# Mutating a minibinder against a Knr4/Smi1-like protein

The target is a Knr4/Smi1-like domain-containing protein from Gammaproteobacteria.

Target sequence: MDFDAFKELVEKTKNDHPVWFGMESDEIPDEAAVTEAEGKLGAELPADYINFIFEYGGGYFSFSNVFSLEERSDWNLVDLNYKYDAIRNGYVLISENGSGDFYGFKVVNGVCDSKIYFYDHEVETWQDSTHSNLFDYLEKFALSN

Starting binder: QSQLERDLEAILAFLERHLARIEGKNRRFREEEGRDNPRNTRSIAKLEKIIAATRALLAELRS

Computed backbone of the complex, before any changes:
């Protein structure tokens, strides 16, 4: 889905299930924070991620999470990608499921692909997923129960 | 059971699973480093507050 459709879905979900959004999100970053994160990661972040973060901040997001650009967050994108550098292998981690698995963008020629990939901790490999973008991923894992 | 009650139960279950995961991470960190990880202890404190508030609301709804 595109970002406008995603925003509409988020508003509907907040109206229908306000308690799903009980955890405080992370701070909305500025443009400088994006540029700094891209420099540290060595990759350009996709527009879908940037649009999401500027609207919603990141961190906790209903039943899921999106790694954020808030400097001291437990969900900080740069910190978590540094911590798990050994498993990145050409990906940028952007979410986790609490079971040891990750979701992320594949980096191609210094640019993140917008498709979501899945790291399976049991087989220790990155795999294709059924999610064409961040918003399809979050519809499935954050905005439904 | 009302929709509000179902929603509170769902988010409570999610929060409790997340807390258990972070407590496990901090226990492993403590065993390896000899101290708590401040990021984990901060997250634990935040989660405990929200869980307590969610439980209280659920109890009030059921009374």
């Amino acid at each position: 889905m595109d970002f406008d459709a995603f925003k509409e879905l988020v508003e509907k979900t907040k109206n229908d299930h306000p308690v799903w959004f009980g955890m405080e999100s992370d701070e909305i970053p500025d443009e400088a924070a994006v540029t700094e994160a891209e420099g540290k990661l060595g990759a350009e972040l996709p527009a879908d991620y940037i649009n999401f973060i500027f609207e919603y901040g990141g961190g906790y997001f209903s039943f899921s999470n999106v790694f954020s650009l808030e400097e001291r967050s437990d969900w900080n994108l740069v910190d978590l990608n540094y911590k798990y550098d050994a498993i990145r292998n050409g990906y940028v981690l952007i979410s986790e499921n609490g079971s040891g698995d990750f979701y992320g963008f594949k980096v191609v020629n210094g640019v993140c692909d917008s498709k979501i990939y899945f790291y399976d901790h049991e087989v220790e490999t990155w795999q294709d997923s059924t999610h064409s973008n961040l918003f399809d991923y979050l519809e499935k894992f954050a905005l439904s129960n | 059971q009302s929709q509000l009650e179902r929603d509170l139960e769902a988010i409570l279950a999610f929060l409790e699973r997340h807390l258990a995961r972070i407590e496990g991470k901090n226990r492993r960190f403590r065993e390896e480093e000899g101290r708590d990880n401040p990021r984990n202890t901060r997250s634990i404190a935040k989660l405990e507050k929200i869980i307590a508030a969610t439980r209280a609301l659920l109890a009030e709804l059921r009374s």

Every structure and effect described here is a computed prediction rather than a measurement.

## p.Leu8Met/p.Arg39Trp/p.Ser43Tyr

How would you characterise the impact of p.Leu8Met/p.Arg39Trp/p.Ser43Tyr on the bound state?

Prediction: It is destabilised relative to the start. In the starting binder, Leu8 on helix 1 rests against target Val19. On helix 2, Arg39 forms a salt bridge with target Asp79, and Ser43 hydrogen-bonds to target Asp74. Bulky aromatics may suit this acidic patch poorly, but the mutant cannot be placed reliably, and no single mutation can be blamed.

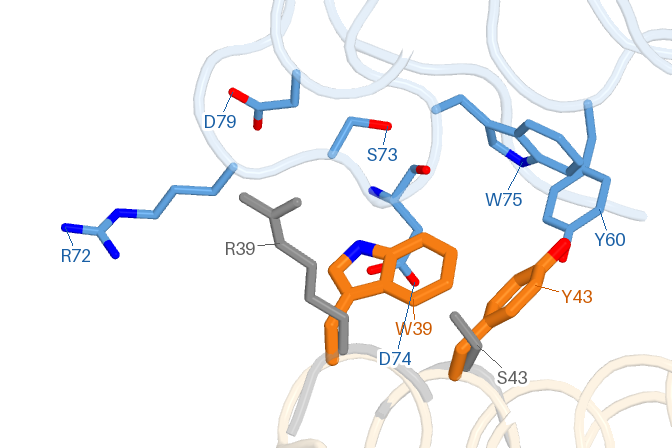
p.Arg39Trp/p.Ser43Tyr overlaid on the earlier pose near target Asp74 and Asp79, with old side chains gray, new ones orange and target residues blue. These views use one predicted model apiece and draw its polar contacts as dashes; the description keeps to bonds found in a majority of the models.

## p.Arg21Pro

Consider p.Arg21Pro. Does it raise, lower, or preserve binding to the target?

Prediction: Lowers it. Binder Arg21, on helix 1, pairs with target Glu96 and lies against target Gly98. The mutant's pose is uncertain, but proline lacks both the positive charge and a backbone amide hydrogen, so it probably costs the salt bridge and strains the helix.

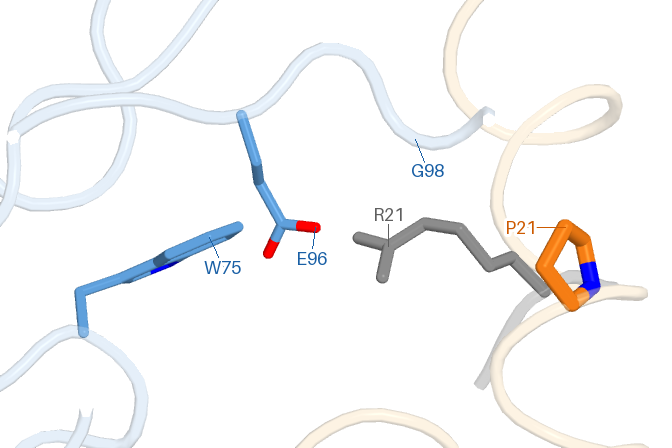
p.Arg21Pro overlaid on the earlier pose near target Trp75, Glu96 and Gly98.

## p.Asp7Asn/p.Arg21Val/p.Leu47Phe

Would p.Asp7Asn/p.Arg21Val/p.Leu47Phe make the binder better?

Prediction: Probably not; it looks worse. Binder Asp7 hydrogen-bonds to target His17 and Trp20, while binder Leu47 touches target Met23. Valine cannot replace the salt bridge to target Glu96, which is one plausible cause, though no dependable pose emerges.

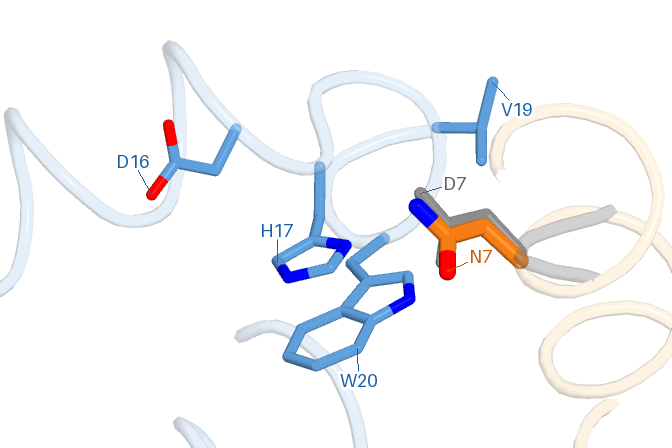
p.Asp7Asn overlaid on the earlier pose near target His17, Val19 and Trp20.

## p.Leu4Gln/p.Ala10Tyr/p.Leu47Asp

Is the effect of p.Leu4Gln/p.Ala10Tyr/p.Leu47Asp on affinity positive, negative, or null?

Prediction: Negative. Binder Leu4 grazes target Val19, and binder Ala10 and Leu47 meet target Phe63 and Met23, respectively. Tyrosine may crowd the phenylalanine, and aspartate would put a charge against nonpolar methionine. Without a trustworthy pose, both remain guesses.

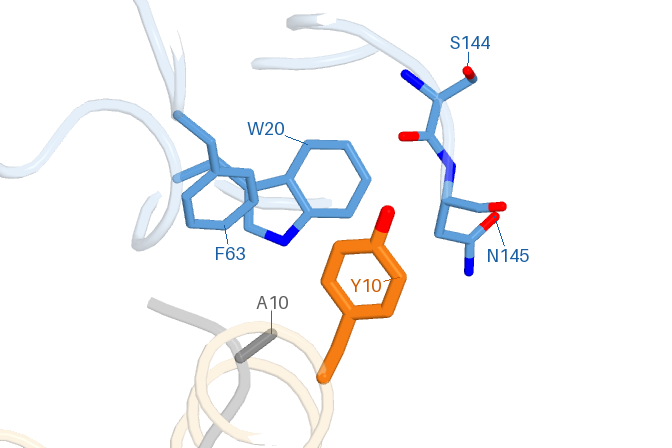
p.Ala10Tyr with target Trp20 and Phe63.

## p.Ile50Ala

Does p.Ile50Ala weaken binding?

Prediction: No, it strengthens it greatly. Binder Ile50, on helix 2, presses against target Met23, whereas alanine only brushes it. Less contact can be better: the branched side chain may have kept the binder from settling against this loop. This mutant becomes the best design so far.

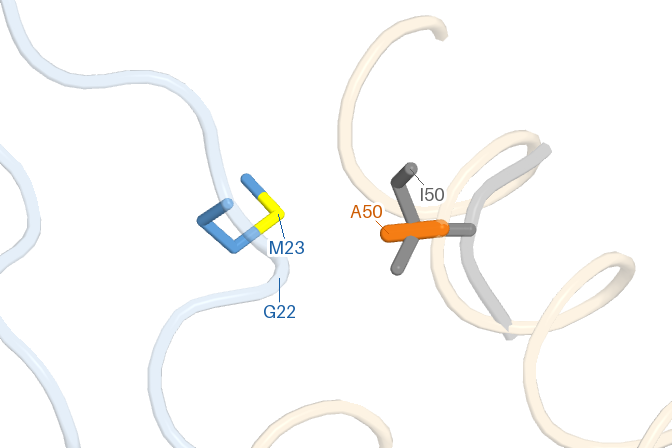
p.Ile50Ala with target Gly22 and Met23.

## p.His18Glu

What does adding p.His18Glu do to the bound state?

Prediction: The bound state is greatly stabilised. On helix 1, glutamate keeps histidine's hydrogen bond and packing with target Tyr60 but gives up target Trp75. Elsewhere, binder Leu4 and Ala50 close onto target Val19 and Met23. A flexible hydrogen-bond acceptor may let the helices seat better than a ring does. The mutation is carried forward.

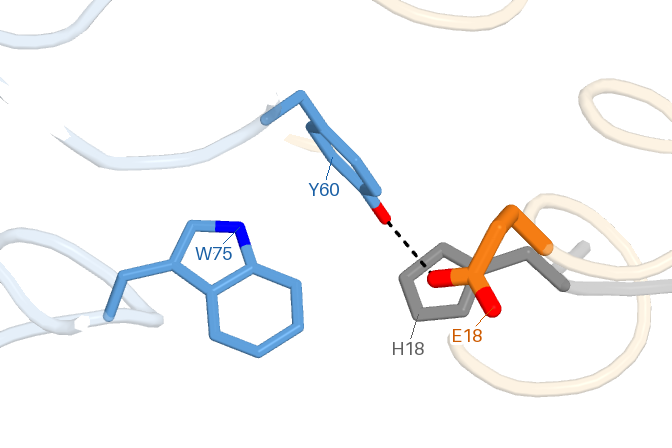
p.His18Glu with target Tyr60 and Trp75.

## p.Asn26Gln

Consider p.Asn26Gln. Does it raise, lower, or preserve binding?

Prediction: Lowers it. Neither amide makes a lasting target contact from this helix 1 position. Binder Asn40 loses its hydrogen bond to target Asp74, suggesting an indirect effect that the local contacts do not explain.

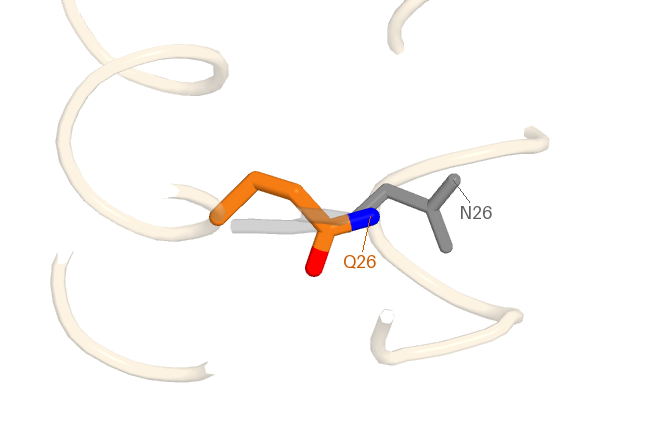
p.Asn26Gln, with no target residue near enough to draw.

## p.Arg21Ala/p.Arg39Gly/p.Leu47Phe

Would p.Arg21Ala/p.Arg39Gly/p.Leu47Phe improve the binder?

Prediction: Probably not; it looks far worse. Removing the arginines removes salt bridges to target Glu96 and Asp79. Binder Phe47 still meets target Met23 and Tyr60, but binder Phe14 and Glu18 lose hold of that tyrosine. Lost charge pairing, a helix loosened by glycine and crowding by the new ring could all contribute.

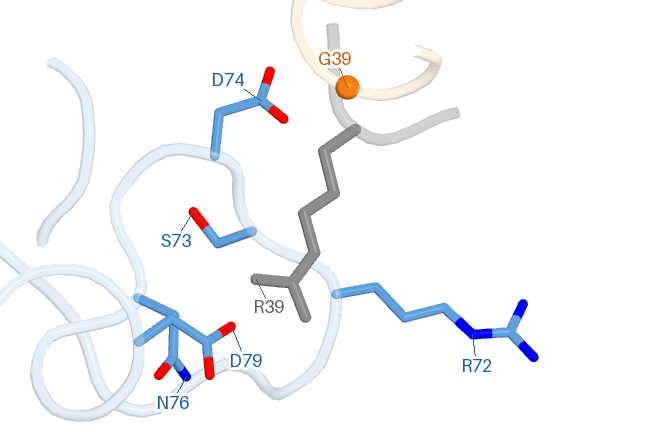
p.Arg39Gly with target Arg72, Ser73, Asp74 and Asp79.

## p.Leu8Ala/p.Asn40His/p.Ser43Thr

Is the effect of p.Leu8Ala/p.Asn40His/p.Ser43Thr on affinity positive, negative, or null?

Prediction: Positive. Binder His40 and Thr43 preserve the hydrogen bonds to target Asp74. Binder Ala8 still touches target Val19, which binder Ile11 and Leu57 now also reach, although binder Asp7 loses its hydrogen bond to target Trp20. The smaller alanine may let its neighbours approach, but the credit cannot be divided. All three mutations join the best design so far.

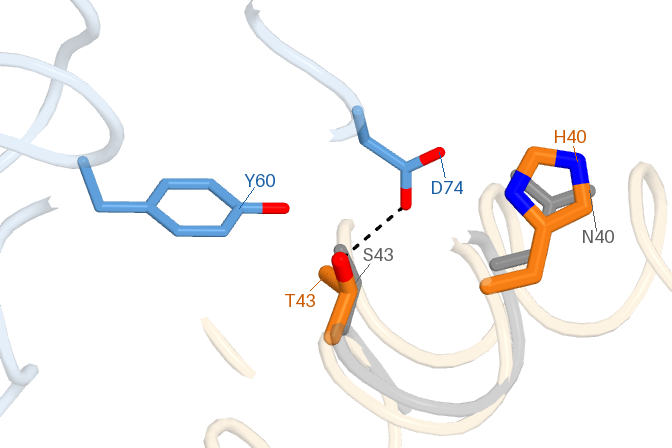
p.Asn40His/p.Ser43Thr with target Tyr60 and Asp74.

## p.Ile11Phe/p.Arg39Lys/p.Leu47Ile

Does p.Ile11Phe/p.Arg39Lys/p.Leu47Ile weaken binding?

Prediction: No, binding looks about the same. Binder Phe11 extends its reach to target Gly22 and Met23, while binder Ala8 loses target Val19. The conservative lysine keeps the salt bridge to target Asp79, and isoleucine keeps leucine's partners. The mutant is not retained.

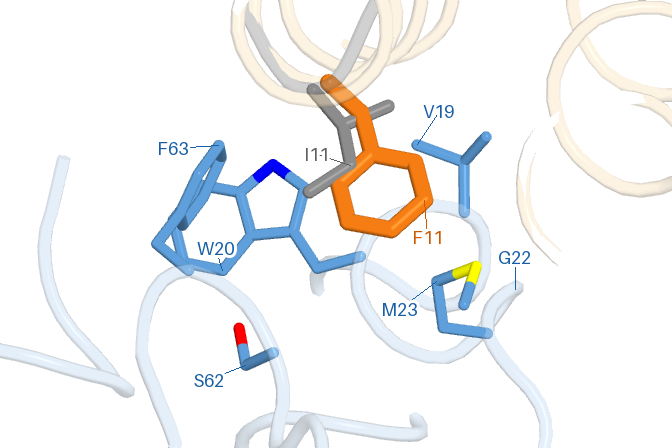
p.Ile11Phe with target Val19, Trp20, Met23 and Phe63.

## p.Arg28Tyr

How would you characterise the impact of p.Arg28Tyr on the bound state?

Prediction: It is essentially unaltered. Neither side chain engages the target steadily from this helix 1 site, which probably explains the indifference.

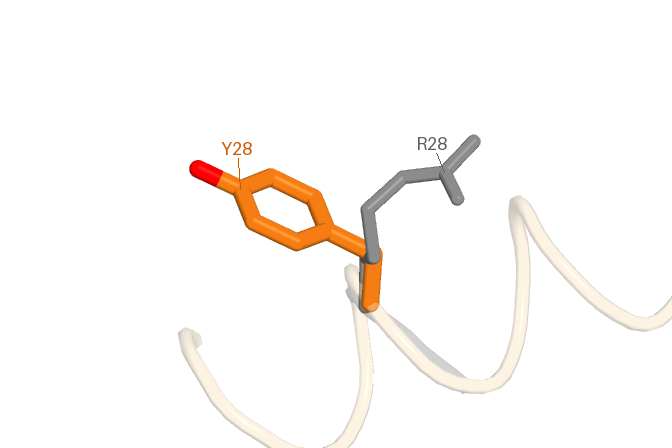
p.Arg28Tyr, with no target residue within drawing range.

## p.Glu9Val/p.Ile22Met/p.Arg28His

Consider p.Glu9Val/p.Ile22Met/p.Arg28His. Does it raise, lower, or preserve binding?

Prediction: Preserves it. Binder positions 9 and 28 stay out of steady contact. Binder Ile22 skims target Tyr60 and Asp74, whereas methionine leans on target Trp75, with no evident net benefit.

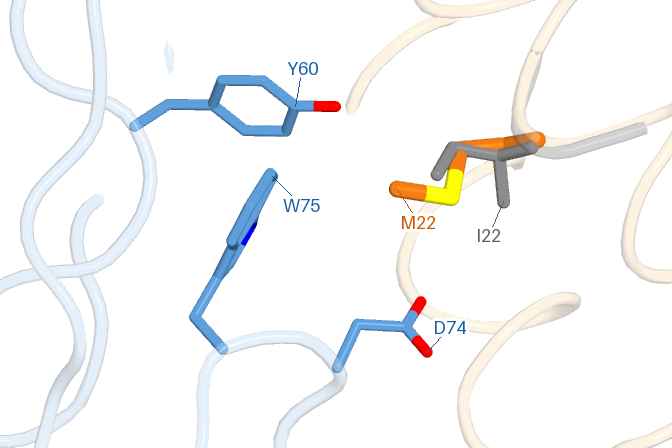
p.Ile22Met with target Tyr60, Asp74 and Trp75.

## p.Asp7Ser/p.Ala8Gly/p.Phe14Pro

Would p.Asp7Ser/p.Ala8Gly/p.Phe14Pro make the binder better?

Prediction: Probably not; it looks much worse. The replaced residues together cover target His17, Val19, Trp20, Tyr60 and Phe63. Glycine and proline both disfavor helices, so helix 1 may distort as well as lose useful side chains. The mutant has no reliable pose to confirm this.

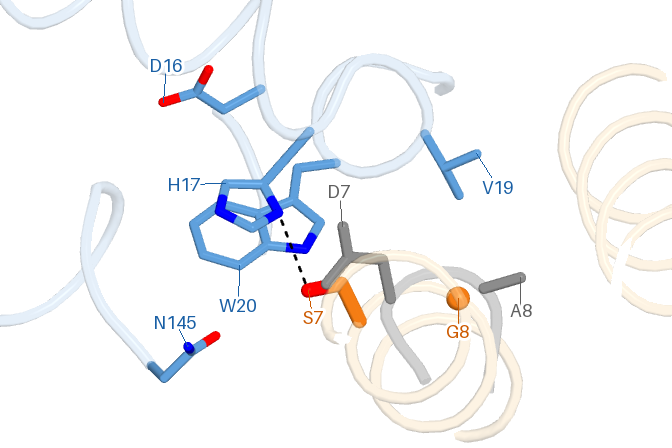
p.Asp7Ser/p.Ala8Gly with target His17, Val19 and Trp20.

## p.Ile11Val/p.Phe14Lys/p.Leu57Tyr

Is the effect of p.Ile11Val/p.Phe14Lys/p.Leu57Tyr on affinity positive, negative, or null?

Prediction: Strongly negative. Binder Val11 and Tyr57 keep their predecessors' partners, but binder Lys14 holds only target Phe63, losing target Tyr60. Binder Ala8, Ala10 and Leu47 also shed contacts, despite a new salt bridge from binder Lys46 to target Asp26. A charge in the aromatic patch is a likely cause, though it is not tested alone.

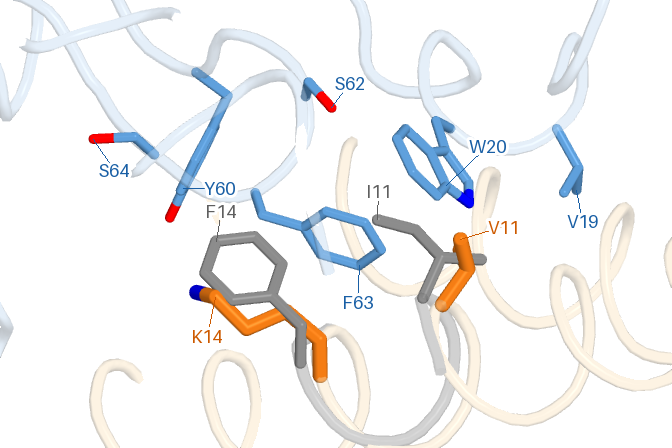
p.Ile11Val/p.Phe14Lys with target Val19, Trp20, Tyr60 and Phe63.

## p.Arg39Asn

Does p.Arg39Asn weaken binding?

Prediction: No, binding looks unaffected. Asparagine stays against target Arg72 and Ser73 but gives up the salt bridge to target Asp79. Binder Arg42 trades target Glu70 for the backbone of target Arg72, and binder His40 settles against target Asp74. These adjustments may compensate, or the bridge may simply matter little.

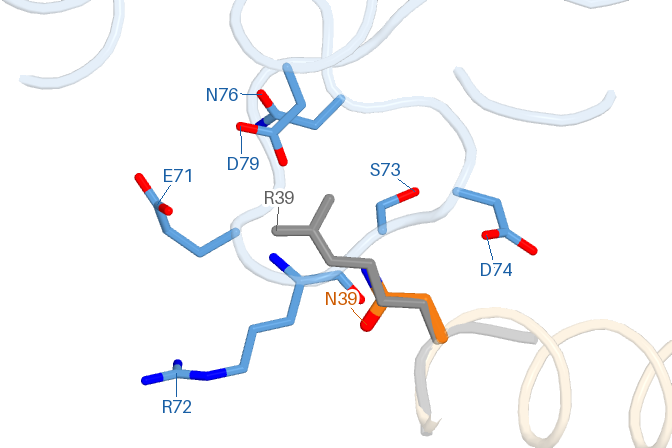
p.Arg39Asn with target Arg72, Ser73 and Asp79.

## p.Phe14Tyr/p.Lys25Ala/p.Ala50Gly

How does p.Phe14Tyr/p.Lys25Ala/p.Ala50Gly affect the bound state?

Prediction: The bound state is about as stable as before. Binder Tyr14 keeps the aromatic packing and adds hydrogen bonds to the backbone of target Phe63 and Ser64. Meanwhile, binder Ala25 loses a faint contact with target Glu96, and binder Gly50 hardly reaches target Met23. Gains and losses may cancel, or each may be small.

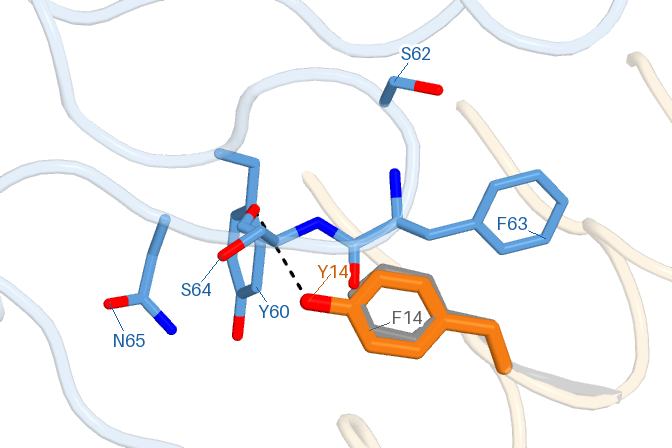
p.Phe14Tyr with target Tyr60, Phe63 and Ser64.

## p.Lys49Arg

Consider p.Lys49Arg. Does it raise, lower, or preserve binding?

Prediction: Preserves it. On helix 2, arginine turns a glancing contact with target Glu24 into a salt bridge, and binder Lys46 pairs with target Asp26. Such pairs may add little because water competes for the charges.

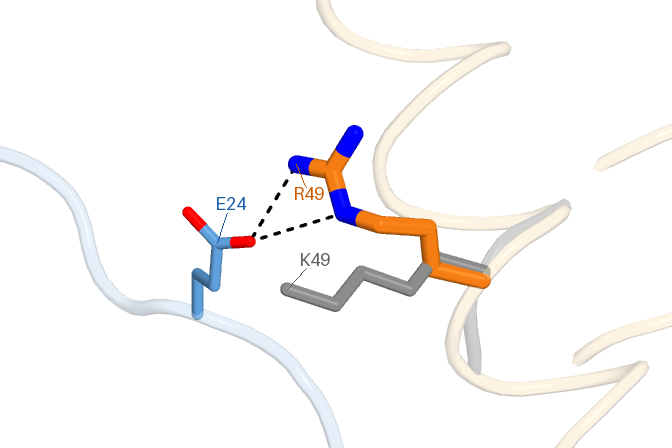
p.Lys49Arg with target Glu24.

## p.Arg42Glu

Would p.Arg42Glu make the binder better?

Prediction: Probably not; it looks unchanged. Reversing this helix 2 charge removes a salt bridge to target Glu70 and leaves glutamate without a steady partner, so that bridge appears dispensable.

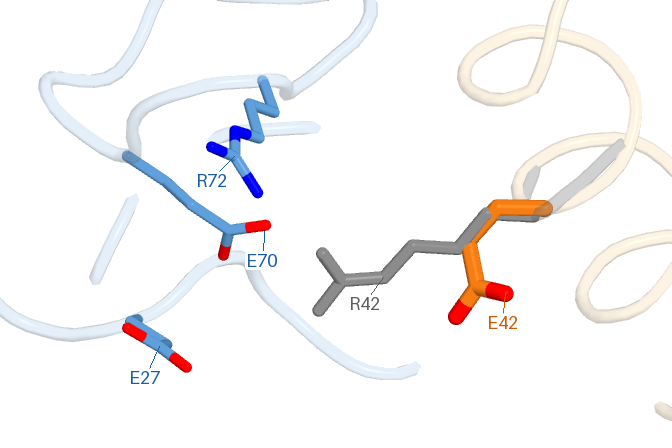
p.Arg42Glu with target Glu27, Glu70 and Arg72.

## p.Lys49Leu

Is the effect of p.Lys49Leu on affinity positive, negative, or null?

Prediction: Essentially null. Leucine drops lysine's marginal contact with target Glu24. Since lysine, arginine and leucine fare alike, binder position 49 probably contributes little.

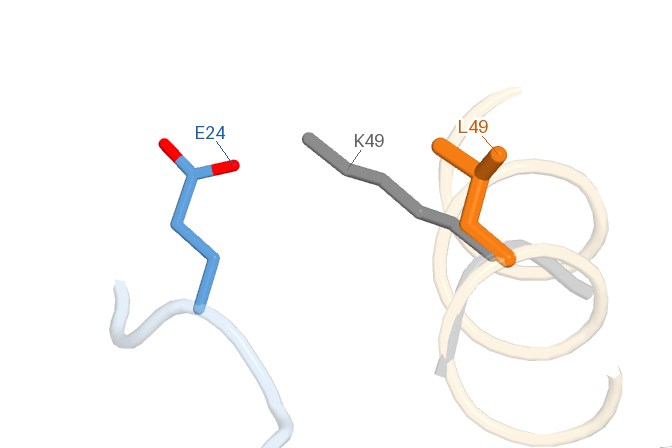
p.Lys49Leu with target Glu24.

## What this target wants from a binder

The best design overall carries p.Leu8Ala/p.His18Glu/p.Asn40His/p.Ser43Thr/p.Ile50Ala. It is predicted to bind far better than the start, with a confidently modelled interface.

Final binder: QSQLERDAEAILAFLERELARIEGKNRRFREEEGRDNPRHTRTIAKLEKAIAATRALLAELRS

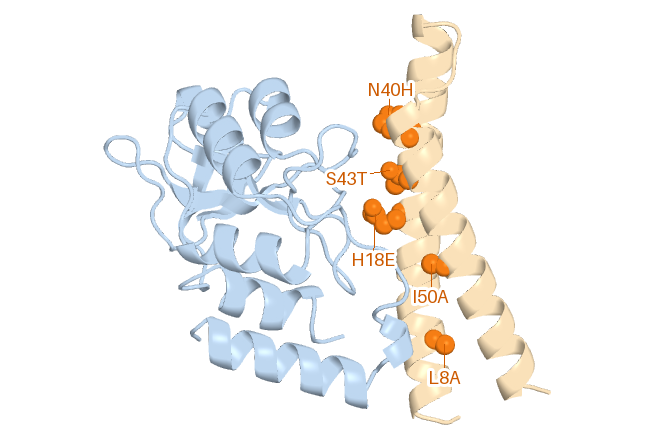
The whole final complex, with the target pale blue, the binder pale orange and side chains that differ from the start as orange spheres.

The predictions favor a nonpolar binder face against target Val19, Trp20, Met23, Tyr60 and Phe63. Binder Ile11, Leu15 and Leu47 supply bulk, with an aromatic ring at position 14 and small alanines at 8, 10 and 50. The clearest single gains come from alanine in place of isoleucine at binder position 50, and from glutamate at 18, facing target Tyr60.

Around that core, they favor binder Arg21 opposite target Glu96, binder Asp7 beside target His17, and hydrogen-bonding side chains at binder positions 40 and 43 for target Asp74. The evidence for 7, 40 and 43 comes only from combined mutations. Salt bridges from binder positions 39, 42 and 49 each look optional.

The predictions disfavor proline in helix 1 and every mutant lacking binder Arg21. More tentatively, they argue against charges at binder positions 14 and 47 and bulky aromatics at 10, 39 and 43. Even binder Asn26, which makes no steady target contact, is preferred over glutamine.